The target is a DUF4974 domain-containing protein from Paludibacter, possibly just one domain of it.

Target sequence: MNYRKWTLTFFFITTFTVAQSQNIGKTKLEWNYNGTLDNVLKAIGDDYNIHFVYDSLQLQNINVTYYAFEENTLSRLFDEWKNQWNLFSYVEKDRTVLITNKPLTHNERKERITELTKK

Starting antibody Fv, numbered sequentially along each chain: VH: QVQLVQSGAEVKKPGSSVKVSCKASGGSFDSSSVYISWVRQAPGQGLEWMGGIRPYYDLINYAQKFQGRVTITADESTSTAYMELSSLRSEDTAVYYCARFNRKTKEQVWGQGTTVTVSS VL: DIQMTQSPSSVSTSVGDRVTITCRASQDVGKRFAWYQQKPGKAPKLLIYDVTKLQSGVPSRFSGSGSGTDFTLTISTLQPEDFATYYCQQSVGASPTFGGGTKVDIK

Structure prediction before any mutation:
Amino acid sequence: MNYRKWTLTFFFITTFTVAQSQNIGKTKLEWNYNGTLDNVLKAIGDDYNIHFVYDSLQLQNINVTYYAFEENTLSRLFDEWKNQWNLFSYVEKDRTVLITNKPLTHNERKERITELTKK
Amino acid sequence: QVQLVQSGAEVKKPGSSVKVSCKASGGSFDSSSVYISWVRQAPGQGLEWMGGIRPYYDLINYAQKFQGRVTITADESTSTAYMELSSLRSEDTAVYYCARFNRKTKEQVWGQGTTVTVSS
Amino acid sequence: DIQMTQSPSSVSTSVGDRVTITCRASQDVGKRFAWYQQKPGKAPKLLIYDVTKLQSGVPSRFSGSGSGTDFTLTISTLQPEDFATYYCQQSVGASPTFGGGTKVDIK
């Protein structure tokens, strides 16, 4: 990548959370995120009102940098995670995104969400 | 209501390091909406962003110019942010500001500035 | 880095005058654009964010306009407390950058 790193600093408005709001996969990142994927997902989740469900141990050793000027959407990030780290992203109801290290059936996703949100 | 108080002026020799502190009172760094930035201003010159931190998430960004020389940290328990600049040169002589932004409320507060003078 | 070019670098003016300051970005910054005021010996103060939105407590004589690469700060009726240096800022890039400043002096 030939471009210099860019950082949005203080001024950005989080996404609005209207019931008729956009598809989660179309969410465009308007901040710069640099850190472990675990920490980055916590920030993105709060910033855009998305409930990410995952095993934090699986994401603590993955470092990512996403710049707002790159116009990244979450769907692009989901594809990147799958291609780079074999992570599977499932958009579920109630603005929930399950991230797993293997493909899951619909019933397995429900079970995994319950397991990971317990405690 | 939030105030940021920075550490006092420093005189440093080339090649040394300086660590500037920025303590919040009347508010804290433990909110997920809080960003802390460091901005410097050389005498008679404009503003230059150095880096920033989201302490709640432990997410840290540095301006490329300062990558490798600047370290930004925060201690949420004391509501204090720190900026350390190493391998100082005379052109690092500047006033160093910290600024706190709350993304939710849009509140922005600046510290009073810390003068760092680098001379032999 | 996105370069921000302010014009003029200084202006000598009188209380009651209309003051216009311009800023051009080297590339499209959308609405991630702000104006700051700085008085001697003081930290910068945010005036306008998202191009046109006044920060809380900023008088309505300040206004911002523009889009894309060209932006303007206007002070409709200059007051004595408005003599200061003004900076534009973009926050689209990896690093926010500031313009070189416009000093507004009494004449």

All structures and binding effects here are computed predictions, not experimental measurements.

The first mutant is heavy-chain R103->I, in CDR-H3. Predicted binding is improved. The arginine lay against target W31 and formed a salt bridge with D47, whereas the isoleucine meets target F16 as the antibody repositions. A nonpolar partner for that ring may be worth more than the salt bridge, especially as heavy-chain R54 also pairs with D47. This mutant becomes the current lead.

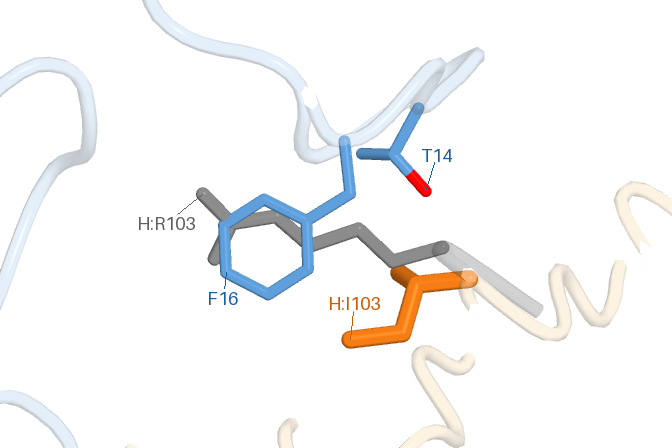
Heavy-chain R103->I near target T14 and F16, with the old binder laid onto the new pose, the old side chain gray, the new one orange and target residues blue. Here and below, any dashes link polar atoms that lie close in one sampled model; the text follows the consensus of the predictions, so the two can differ.

Next comes heavy-chain Y57->I/I103->F, and predicted binding is greatly reduced. In the current lead, Y57 of CDR-H2 rests along target K42, A43 and D46, hydrogen-bonds to D46 and makes a backbone hydrogen bond to N39, while I103 touches F16. The mutant cannot be placed reliably, and this pairing cannot separate the effects of its edits.

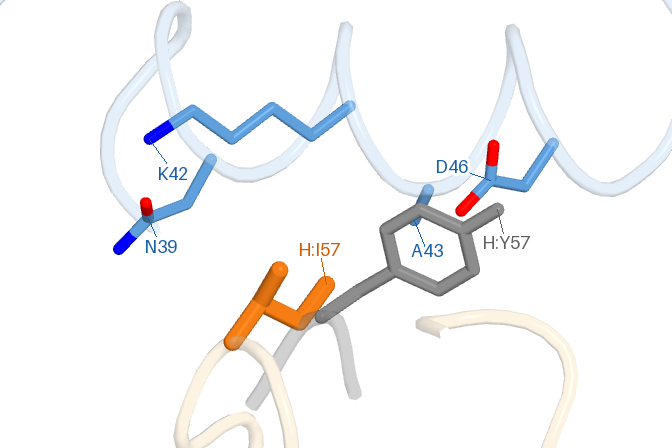
Heavy-chain Y57->I with target N39, K42, A43 and D46.

Heavy-chain K106->F, in CDR-H3, leaves predicted binding essentially unchanged. The lysine only grazed target F16, and the phenylalanine settles against F10. However, the antibody moves, separating heavy-chain I103 from F16 and light-chain Y49 from T15. Gains and losses may cancel, and the edit is not kept.

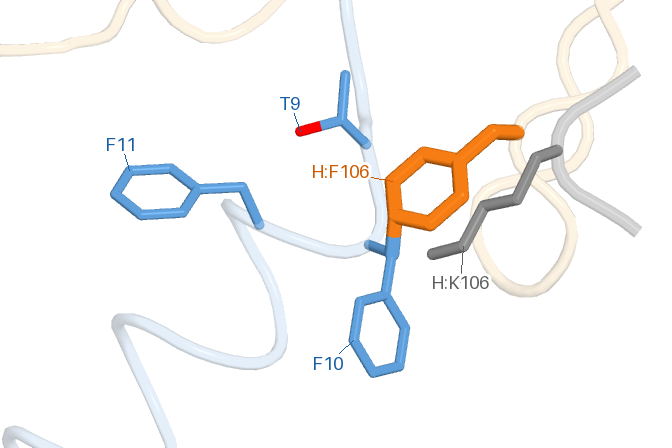
Heavy-chain K106->F near target T9, F10 and F11, with the old binder laid onto the new pose.

With heavy-chain I60->Y/light-chain G93->N, predicted binding is sharply reduced. Position 60, in CDR-H2, keeps its backbone hydrogen bond to target N34, and the asparagine in CDR-L3 lies against F69, which glycine scarcely reached. The I103 and Y49 contacts disappear again, but that was tolerated in the previous mutant. The contacts therefore do not explain the drop, and neither edit can be singled out.

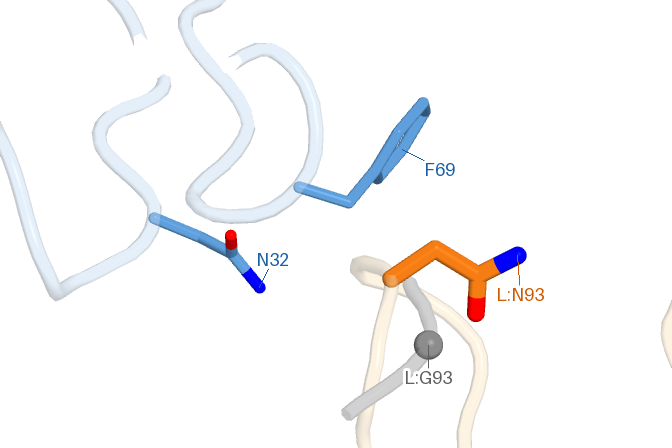
Light-chain G93->N with target N32 and F69.

Heavy-chain L59->T greatly reduces predicted binding. This CDR-H2 leucine sits against N39 and V40 on a target helix, and with threonine no dependable complex emerges. A shorter, more polar side chain probably cannot supply the same hydrophobic cover.

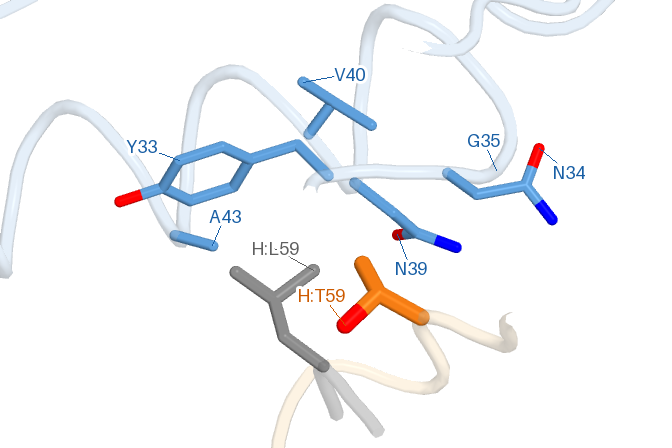
Heavy-chain L59->T with target Y33, N34, G35, N39, V40 and A43.

For light-chain R32->F, in CDR-L1, predicted binding is about the same. The arginine, salt-bridged to target E30 in the starting design, only brushes it in the current lead. Phenylalanine leans on E30 and light-chain K31 takes up a salt bridge with it, while the rearrangement costs the I103 and Y49 contacts. The exchange appears even, so the current lead stands.

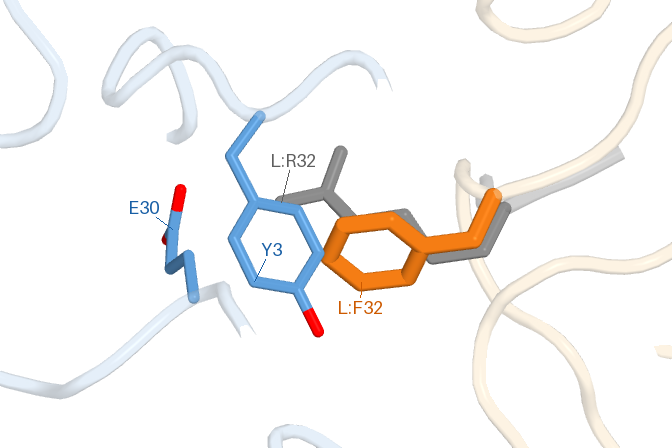
Light-chain R32->F near target Y3 and E30, with the old binder laid onto the new pose.

The next mutant carries heavy-chain R54->K, in CDR-H2. Predicted binding is severely reduced. R54 forms a salt bridge with target D47, and although lysine retains the charge, the antibody's placement becomes uncertain. The site seems to need arginine's reach or its flat guanidinium group, which can engage both oxygens of a carboxylate.

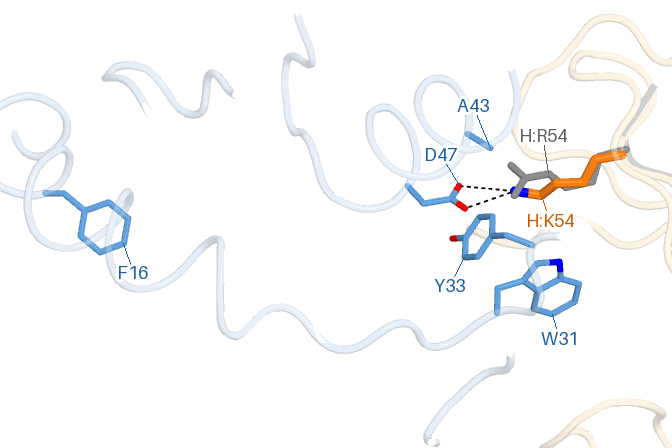
Heavy-chain R54->K with target F16, W31, Y33, A43 and D47.

Heavy-chain N61->K, also in CDR-H2, leaves predicted binding much reduced. The asparagine skimmed target F11, N32 and N34. Lysine presses against N34 and Y67 and hydrogen-bonds to Y67, but the antibody shifts and gives up the I103 and Y49 contacts. The long, charged side chain may disturb the fit, though the contacts alone do not account for so large a loss.

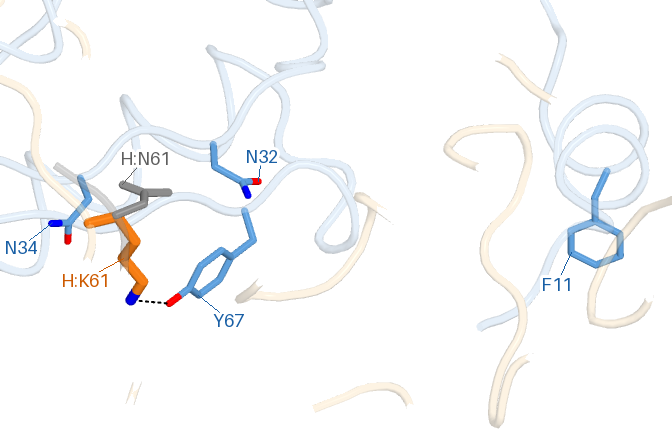
Heavy-chain N61->K with target F11, N32, N34 and Y67.

When heavy-chain Y57->I/light-chain K31->R is tried, predicted binding is again greatly reduced. No trustworthy complex is obtained. K31, in CDR-L1, has no consistent target contact in the current lead, whereas Y57 is closely engaged with the helix. Suspicion falls on Y57->I, shared with the earlier pairing, although it has not been isolated.

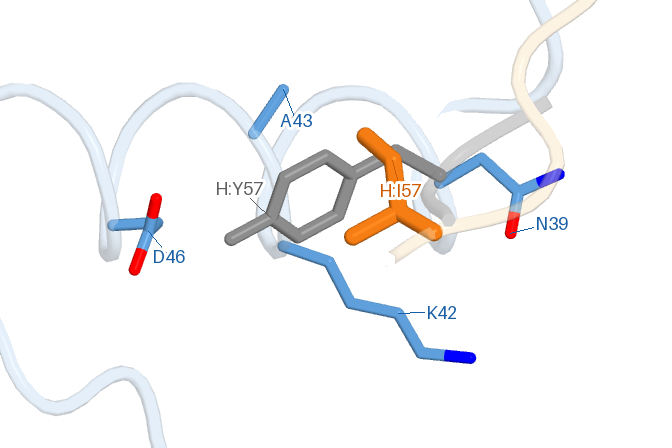
Heavy-chain Y57->I beside target N39, K42, A43 and D46.

Heavy-chain I103->P reduces predicted binding. Proline makes no lasting contact where isoleucine met target F16, and light-chain Y49 leaves T15 as the antibody moves. Since other mutants lose these contacts harmlessly, proline's constraint on the CDR-H3 backbone may be the more important effect.

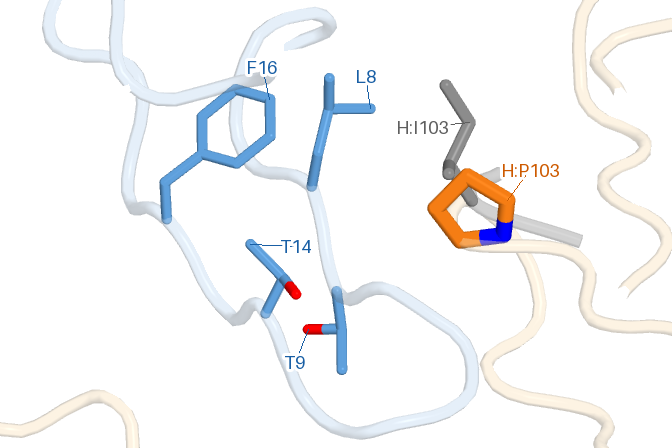
Heavy-chain I103->P with target L8, T9, T14 and F16.

With heavy-chain Y57->V alone, predicted binding is strongly reduced. Valine preserves the backbone hydrogen bond to target N39 and still touches K42 and A43, but no longer reaches D46. In the adjusted complex, heavy-chain S32 hydrogen-bonds to D46 instead, and light-chain Y49 loses T15. Tyrosine's broad ring and hydroxyl appear hard to replace with a branched aliphatic side chain, consistent with both Y57->I mutants.

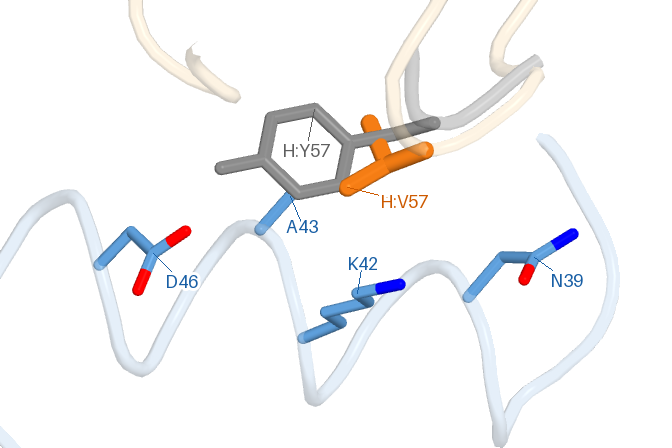
Heavy-chain Y57->V with target N39, K42, A43 and D46.

Heavy-chain R54->S follows, and predicted binding is greatly reduced. Serine has neither the length nor the charge to replace the salt bridge with target D47, and the complex cannot be modelled with confidence. Together with the lysine result, this suggests a need for arginine itself.

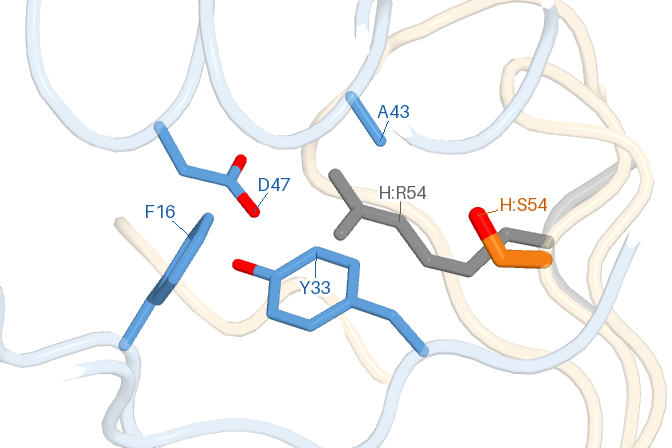
Heavy-chain R54->S near target F16, Y33, A43 and D47, with the variant laid onto the earlier design's pose.

After light-chain R32->S, predicted binding is effectively unchanged. Arginine's faint contact with target E30 disappears, and a repositioning takes light-chain Y49 off T15. With both phenylalanine and serine tolerated, this side chain seems to contribute little to the current lead, which stays as it is.

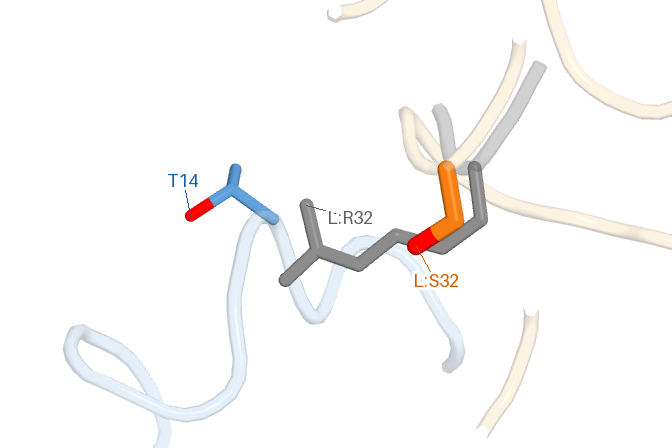
Light-chain R32->S near target T14, with the old binder laid onto the new pose.

Light-chain A94->R, in CDR-L3, improves predicted binding. Alanine touched target Y67, while arginine lies against both Y67 and F69 and adds a backbone hydrogen bond to N32. Heavy-chain R54 also gains contact with W31. Arginine's long stem and flat, charged tip suit aromatic surfaces, which may explain the benefit. This mutant is now the current lead.

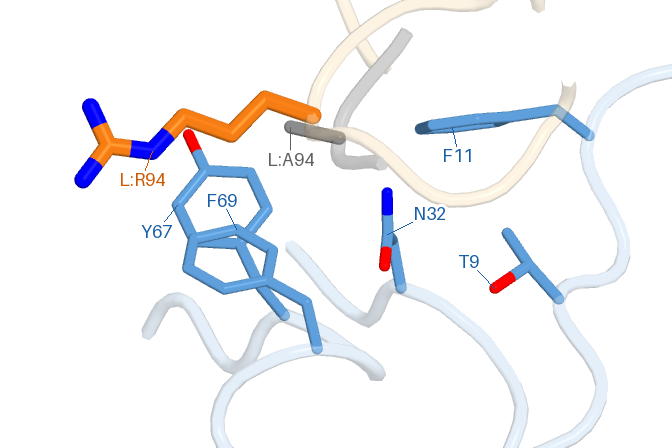
Light-chain A94->R with target T9, F11, N32, Y67 and F69.

Combining heavy-chain S31->R/light-chain V92->A gives improved predicted binding. Neither residue at position 31, in CDR-H1, holds a steady target contact. In CDR-L3, valine grazed target T9 and F69, and alanine grazes only F69. As the antibody resettles, light-chain R32 hydrogen-bonds to the E30 backbone and heavy-chain F101 leaves F12, I13 and T14. The benefit may be indirect and cannot be assigned to either edit, so both are kept.

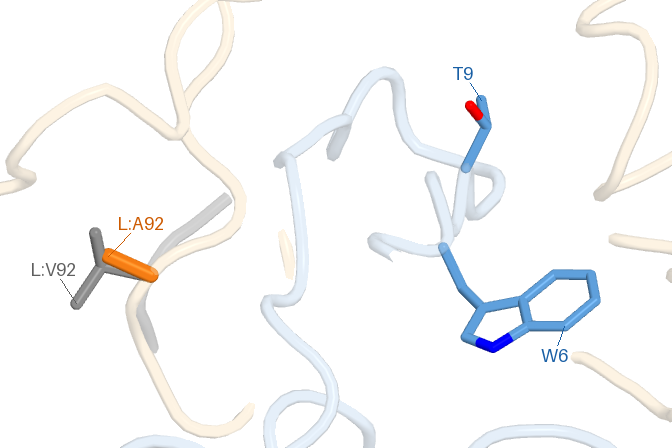
Light-chain V92->A with target W6 and T9.

The best design overall carries heavy-chain S31->R/R103->I and light-chain V92->A/A94->R. Its predicted binding is greatly improved over the start, and its interface is modelled with confidence.

Final antibody Fv: VH: QVQLVQSGAEVKKPGSSVKVSCKASGGSFDRSSVYISWVRQAPGQGLEWMGGIRPYYDLINYAQKFQGRVTITADESTSTAYMELSSLRSEDTAVYYCARFNIKTKEQVWGQGTTVTVSS VL: DIQMTQSPSSVSTSVGDRVTITCRASQDVGKRFAWYQQKPGKAPKLLIYDVTKLQSGVPSRFSGSGSGTDFTLTISTLQPEDFATYYCQQSAGRSPTFGGGTKVDIK

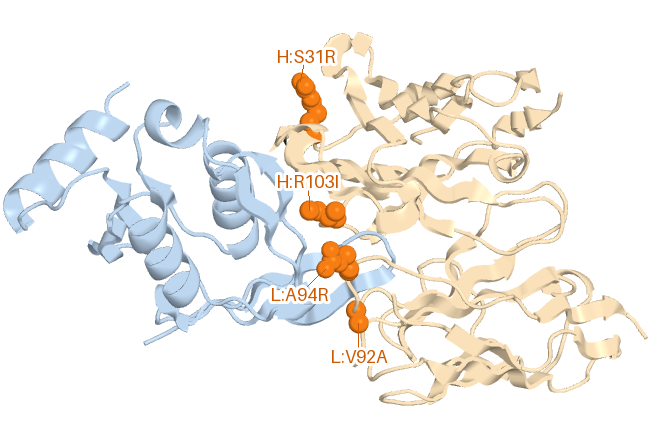
The whole final complex, with the target pale blue, the binder pale orange and side chains that differ from the start as orange spheres.

For this target, the predictions favor a heavy-chain CDR-H2 that grips the helical surface from N39 to D47. That means arginine at 54 for D47 and W31, tyrosine at 57 for K42, A43 and D46, and hydrophobic leucine at 59 for N39 and V40. Backbone hydrogen bonds from heavy-chain Y57 to N39 and I60 to N34 accompany these, and heavy-chain Y35 lies against W31.

Around this core, the predictions favor arginine at light-chain 94, beside target Y67, and isoleucine at heavy-chain 103, although its F16 contact does not persist in the final complex. Light-chain D50 meets T15, and light-chain R32 meets F16 and the E30 backbone, though position 32 tolerated replacement in an earlier lead.

The edits to avoid are lysine or serine at heavy-chain 54, branched aliphatics at 57, threonine at 59, lysine at 61 and proline at 103, along with the heavy-chain I60->Y/light-chain G93->N pair. An added contact is worth keeping only when predicted binding improves for the complex as a whole.